# A nanobody interface on a putative pre-16S rRNA nuclease

The target is a bacterial protein annotated as a putative pre-16S rRNA nuclease. The site on it comprises a loop of mixed acidic and hydrophobic residues, the strand that follows, and a neighbouring helix.

Target sequence: MGKILGLDIGSKRVGVAISDELAFLAHPLKTIPWKGYKLFAREIENLINEHSITRIVVGVPYTLEGNVSQKTGEILRLIEKLRRRFTTIPIIEIDESLSTKRAHDVLHRVGKKPSKKRQQIDQIAAVFILQDYLDSIR

Starting nanobody: QLQLVESGGGLVQAGGSLRLSCTASGSTDGMGWFRQGPGKEREFVASINYFIGSKYYVDSVKGRFTISRDNAKNTLYLQMNSLKSEDTAVYYCAAVAADDPDGKIHWGKGTRVTVSS

Structure prediction before any mutation:
Amino acid sequence: MGKILGLDIGSKRVGVAISDELAFLAHPLKTIPWKGYKLFAREIENLINEHSITRIVVGVPYTLEGNVSQKTGEILRLIEKLRRRFTTIPIIEIDESLSTKRAHDVLHRVGKKPSKKRQQIDQIAAVFILQDYLDSIR
Amino acid sequence: QLQLVESGGGLVQAGGSLRLSCTASGSTDGMGWFRQGPGKEREFVASINYFIGSKYYVDSVKGRFTISRDNAKNTLYLQMNSLKSEDTAVYYCAAVAADDPDGKIHWGKGTRVTVSS
Repeated sequence: MGKILGLDIGSKRVGVAISDELAFLAHPLKTIPWKGYKLFAREIENLINEHSITRIVVGVPYTLEGNVSQKTGEILRLIEKLRRRFTTIPIIEIDESLSTKRAHDVLHRVGKKPSKKRQQIDQIAAVFILQDYLDSIR
Repeated sequence: QLQLVESGGGLVQAGGSLRLSCTASGSTDGMGWFRQGPGKEREFVASINYFIGSKYYVDSVKGRFTISRDNAKNTLYLQMNSLKSEDTAVYYCAAVAADDPDGKIHWGKGTRVTVSS
């Protein structure tokens, strides 16, 4: 099994996590500043090639009732754009409405500085999304 | 190179309990247990992701096994209760060294658990 990429897509930044080839552990990789789809897709293509990514997992923040907010709709449309561009890479949606809160709770426990908190929050949220996926496929 | 030393395996009757330990020679970003039963592939058992503190278990051991850690000793534990014959396996400790962007998995030598009926 190849490496798996996990994405927490925000309006200003995208948190990125990555797995090992045995789907054992998700760990933080980077934060991509959002500067439009074209640049984002190029960043994703670079990560796919650099790390031999075989699957991408994207968090989708549905409401508790499963309703689609405007932000959730934007994420779903972005996922469809990525599917059309990366036709050989499965893109898996994970319903993860609490990943950002869980990331905040982790970072409060370690006392990180506010500016580093925002970048690390995105990456830790992506780790939650990806690790939950890894657990679901065993 | 990160080294992992397991202990705590042995022979136990069905319904019994064992506690496995694994000590790492350095800091890790996560640790867990895999097992390999007779004639089977190595399979995931349980893990802790140290970035998020979450614990994960394969379905067949949920409610019976508990994974935990002692950070001061770089030691991972697996408390195995209500053991069944299908839990018979060599149990391997697995870890990823801290700050390794490749996520290379390091393995212990394994500790044998035999559950008799």

Residues are numbered sequentially along each chain, not by an antibody scheme. Every structure described here, and every gain, loss or lack of change, is a computed estimate rather than a measurement.

The target loop includes D20, E21, L22, F24 and L25, the strand A26, H27 and P28, and the helix I124, V127, F128, Q131 and D135. The binder meets them with its framework and its variable loops, CDR1 to CDR3. Each mutant is made from, and compared with, the best design so far, called the parent sequence.

## Around the target helix

What do D29Y in CDR1 and I52W in CDR2 do together?

Result: The mutant ranks worse and is set aside. Binder Y29 gains packing on target H27 and P28. W52 keeps isoleucine's contacts with target V127 and F128 but trades Q131 for V106. Nearby, binder N49 loses its hydrogen bonds to target Q131 and the A26 backbone. The bulky tryptophan may displace CDR2, though this pair cannot separate the mutations.

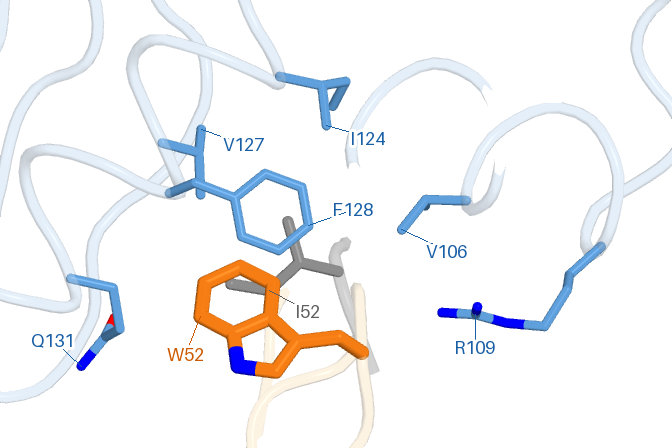
I52W near target V106, V127, F128 and Q131, with the old side chain gray, the new one orange and target residues blue. Each close-up shows one of several predicted models, with close polar atoms joined by dashes; the text counts only contacts that most of the models share.

How does the binder fare with Y56K, just after CDR2, and I105L in CDR3?

Result: It ranks better, and both mutations enter the parent sequence. Binder Y56 lies against target Q131 and D135, whereas K56 stays on D135 and hydrogen bonds to its backbone. A positive side chain plausibly suits this acidic spot. L105 keeps isoleucine's contacts with target D20, L22 and F24 and adds E21. Either mutation could supply the gain.

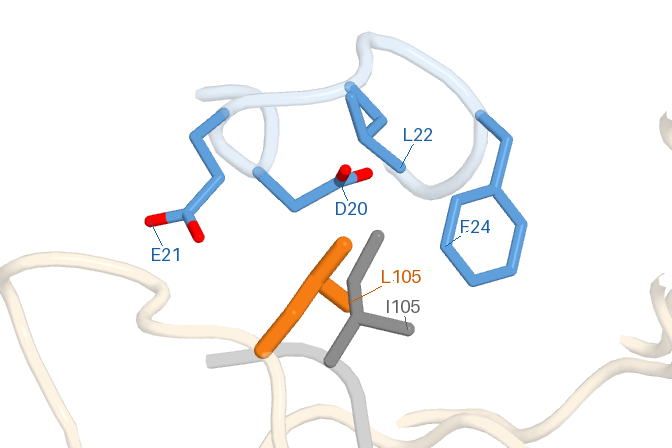
I105L beside target D20, E21, L22 and F24.

What follows from I48L, at the start of CDR2, with K56D?

Result: The ranking is about the same, so the parent sequence stays. Either residue at binder position 48 only grazes target L25. D56 loses the backbone hydrogen bond and puts a negative charge near target D135, but forms a salt bridge with R138. These effects may offset each other.

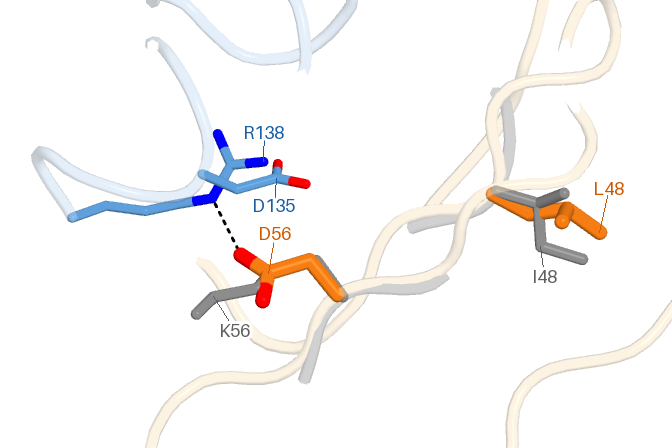
K56D and I48L, shown with target D135 and R138.

## CDR2 between strand and helix

What happens when N49L in CDR2 accompanies K56N?

Result: Predicted binding is far weaker. In the parent sequence, binder N49 hydrogen bonds to target Q131 and the A26 backbone, which a leucine side chain cannot do. K56N also shortens and neutralises the side chain that reaches target D135. The mutant cannot be placed reliably on the target, so its contacts are unknown.

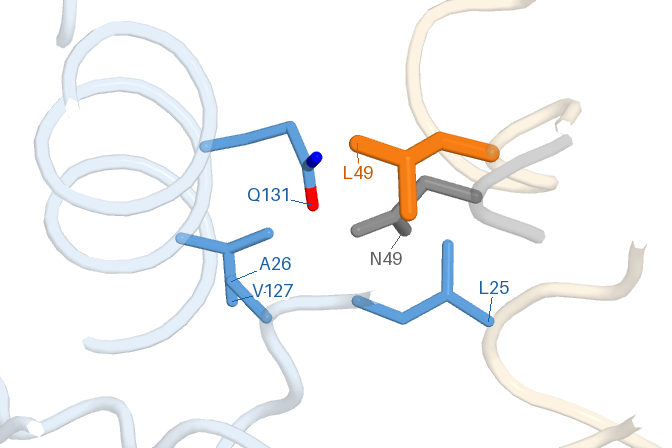
N49L near target L25, A26, V127 and Q131.

And N49W, paired with V96L in CDR3?

Result: This mutant ranks far worse, with no dependable binding arrangement. Tryptophan is much larger than asparagine and is unlikely to reproduce its link between target A26 and Q131. Binder V96 only brushes target D20 and L25 in the parent sequence, so N49W is the likelier cause, although it is not isolated.

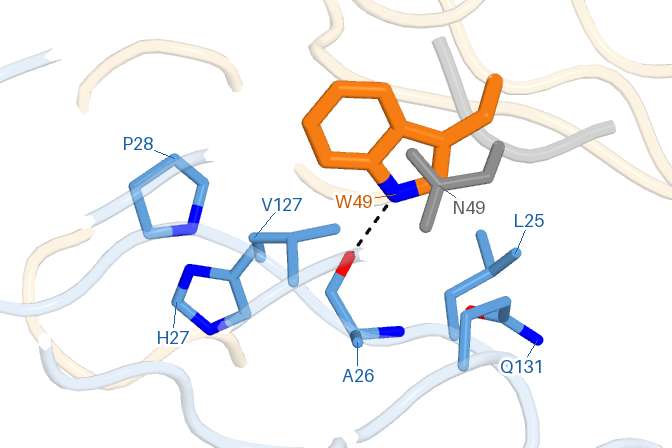
N49W among target L25, A26, H27, P28, V127 and Q131.

What does N49D do alone?

Result: The mutant is predicted to bind far more weakly, and its placement is uncertain. Aspartate has nearly the shape of asparagine, but it is charged and its side chain cannot donate a hydrogen bond. Together with the leucine and tryptophan mutants, this suggests that the space between target A26 and Q131 calls for a small, neutral amide.

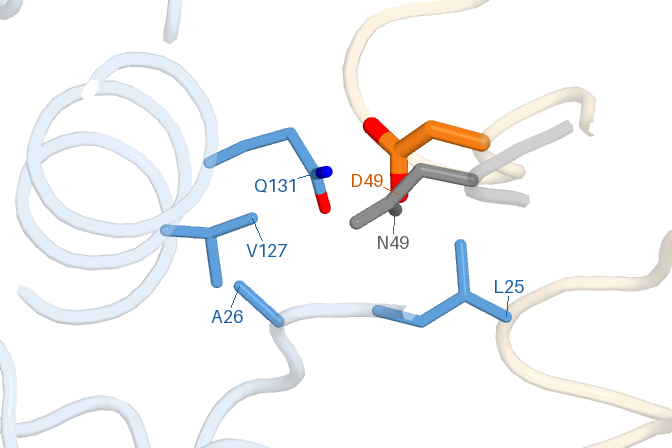
N49D beside target L25, A26, V127 and Q131.

## CDR1 and the target strand

How does D29Y fare by itself?

Result: It is predicted to bind more tightly, and Y29 joins the parent sequence. The aspartate scarcely reaches target H27, while tyrosine rests against H27 and P28, probably because a broad ring packs well on these cyclic residues. Binder A94 and V96 also gain packing on target F24 and L25, respectively. The earlier loss with D29Y and I52W therefore points to the tryptophan.

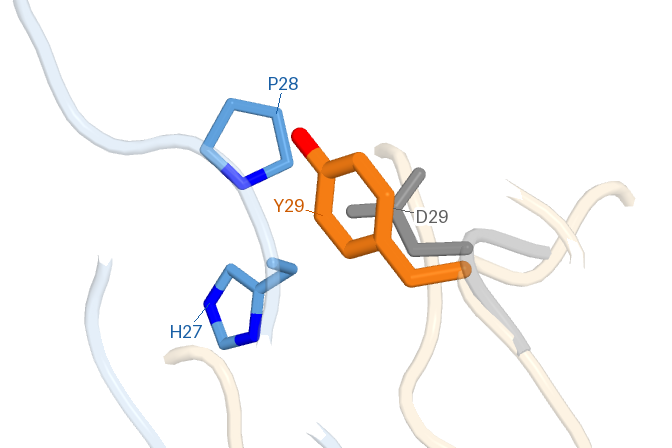
D29Y next to target H27 and P28.

What is the effect of G30R in CDR1 with F51L in CDR2?

Result: The pair ranks far worse and yields no trustworthy pose. In the parent sequence, binder G30 lightly touches target L25, and F51 covers P28, I124 and V127. Arginine may not fit where glycine sits, or may alter the loop's shape, but this mutant alone cannot separate that from the loss of the aromatic ring.

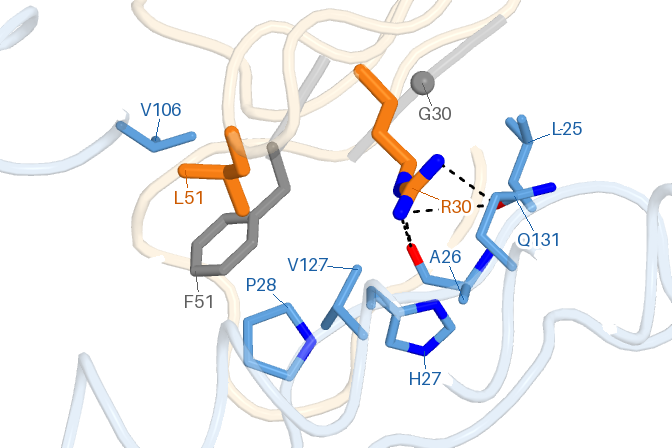
F51L and G30R, with target residues including L25, P28 and V127.

## CDR3 and the target loop

What comes of G103F and L105R, both in CDR3?

Result: Predicted binding is essentially unchanged. Binder G103 makes little contact, whereas F103 reaches target I18, H27, L29 and H51. R105 forms a salt bridge with target E21 and keeps L22, but gives up D20 and F24. Packing on target P28 and L25 is also reduced, so gains and losses may cancel. Neither mutation is kept.

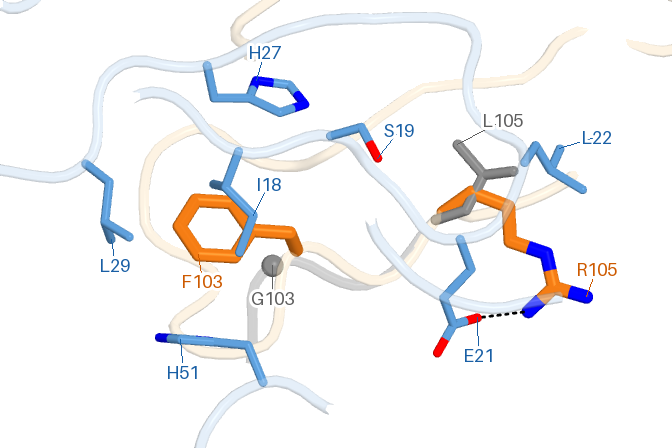
G103F and L105R near target I18, E21, L22, H27, L29 and H51.

How do S54G in CDR2 and V96E in CDR3 compare with the parent sequence?

Result: They rank about level with it and are not retained. G54 loses only a glancing contact with target Q131. Binder V96 sits against target D20 and L25; E96 keeps D20 and exchanges L25 for a salt bridge with K3 and a hydrogen bond to H27. This mixed surface appears to accept either hydrophobic or polar partners.

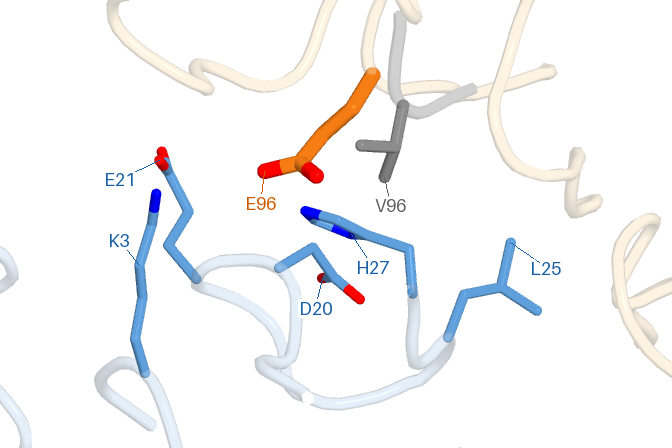
V96E among target K3, D20, E21, L25 and H27.

What does L105P do on its own?

Result: The ranking hardly moves, and leucine stays. Proline holds target D20 and L22 but loses F24. Elsewhere, binder F51 and P101 gain contact with target H27, while some packing on P28 and V127 is lost. The interface seems able to adjust around the smaller residue.

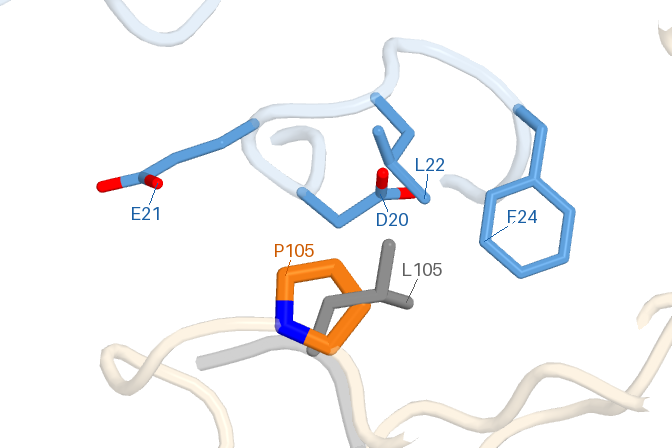
L105P beside target D20, E21, L22 and F24.

What if L105P comes with the adjacent K104E?

Result: Predicted binding is again about the same, and the parent sequence stands. P105 makes the same contacts as it does alone. Binder position 104 only skims target E21 as either lysine or glutamate, which may be why reversing its charge matters little.

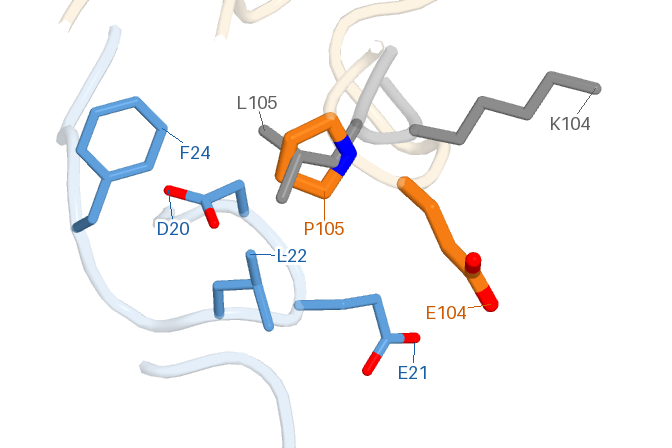
L105P and K104E near target D20, E21, L22 and F24.

And if L105P comes with K56Y?

Result: The mutant ranks far worse. Y56 packs against and hydrogen bonds to target R138 in place of lysine's hold on D135, and P105 has no stable target contact. Since L105P alone is about neutral, the loss probably reflects K56Y or the combination. Proline may be tolerable only while K56 helps hold the binder in position.

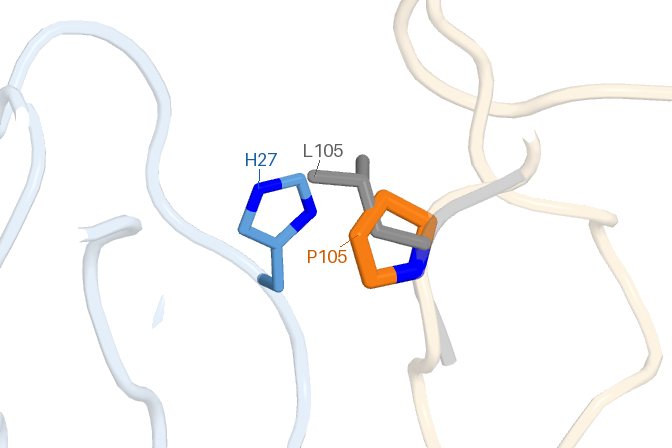
L105P with target H27, the old binder laid onto the new pose.

Where do Y29K in CDR1 and V96P in CDR3 leave the design?

Result: It ranks much as before, and neither is carried forward. Binder K29 loses target P28 but stays on H27 and adds a hydrogen bond to it. P96 keeps target L25 and loses D20. New contacts between binder L105 and target E21 may help compensate.

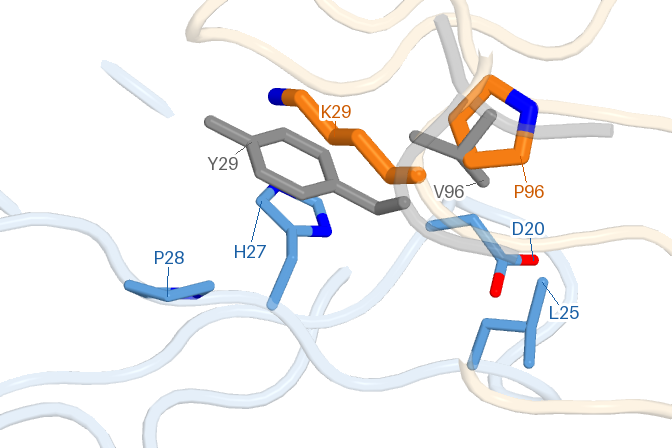
V96P and Y29K near target D20, L25, H27 and P28.

## The tip of CDR2

What is the effect of F51Y?

Result: There is no appreciable change in predicted binding, so the parent sequence remains. Both rings rest on target P28, I124 and V127, and the added hydroxyl makes no hydrogen bond to the target.

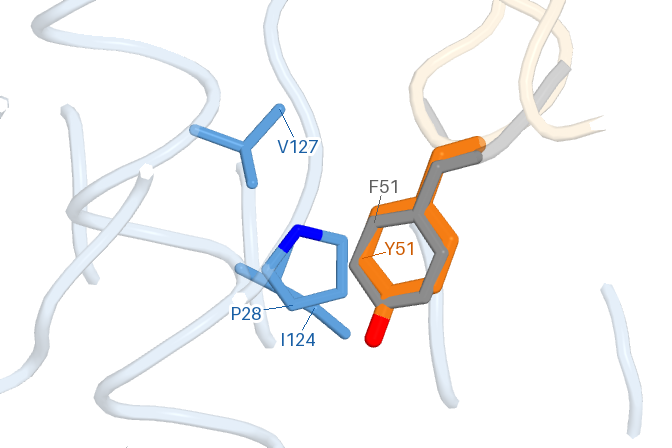
F51Y against target P28, I124 and V127.

How does I52M fare alongside K104N in CDR3?

Result: The mutant is predicted to bind far more weakly. M52 keeps target F128 and Q131 but loses V127, while N104 trades a faint contact with E21 for a hydrogen bond to K3. Branched isoleucine may fit the helix better than flexible methionine, but these modest contact changes do not explain so large a drop, and neither mutation is isolated.

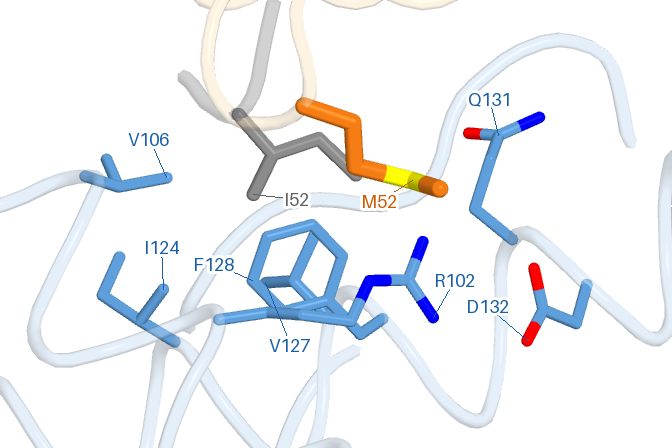
I52M among target residues including V127, F128 and Q131.

What happens with F51L and K55I, both in CDR2?

Result: The mutant ranks better, and both mutations are kept. L51 touches the same target residues as phenylalanine: P28, I124 and V127. Binder position 55 has no steady target contact before or after. However, binder S54 gains a hydrogen bond to target D135, and K56 gains packing on R138, suggesting a loop adjustment that either mutation could cause. Leucine's acceptance here also makes G30R the likelier source of the earlier loss with F51L.

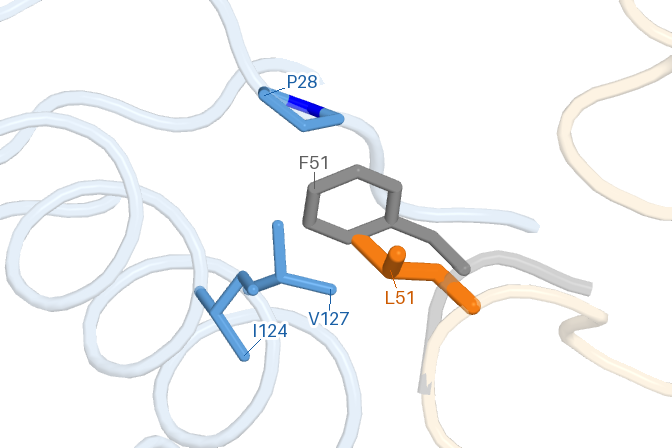
F51L against target P28, I124 and V127.

## The whole interface

The best design overall carries D29Y, F51L, K55I, Y56K and I105L. It ranks far better than the starting nanobody, and its interface is predicted with confidence.

Final sequence: QLQLVESGGGLVQAGGSLRLSCTASGSTYGMGWFRQGPGKEREFVASINYLIGSIKYVDSVKGRFTISRDNAKNTLYLQMNSLKSEDTAVYYCAAVAADDPDGKLHWGKGTRVTVSS

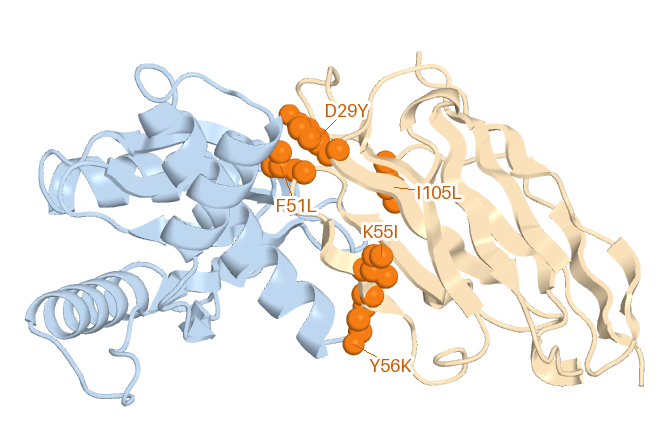
The final complex, with the target pale blue, the binder pale orange and side chains that differ from the start as orange spheres.

Between the target's strand and helix, the predictions most clearly favor asparagine at binder position 49, linking target A26 and Q131. Beside it, they favor isoleucine at 52 against target V127 and F128, and leucine or an aromatic ring at 51 over P28, I124 and V127. Tyrosine is preferred to aspartate at binder position 29, facing target H27 and P28. Lysine at 56 suits target D135, although a mutant with aspartate reaching R138 ranks similarly.

On the target loop, the favored design surrounds L22 and F24 with hydrophobic binder residues: F34, F44, A94, L105 and W107. Of these, only position 105 is varied, and like position 96 it accepts quite different side chains in some settings.

The predictions argue against replacing binder N49, even with aspartate. On the less direct evidence of paired mutations, they also disfavor tryptophan or methionine at 52, arginine at 30, and tyrosine at 56 combined with proline at 105. None of the mutants that add a salt bridge ranks better, so the predictions favor preserving the existing hydrogen bonds and close packing over trading them for charge pairs.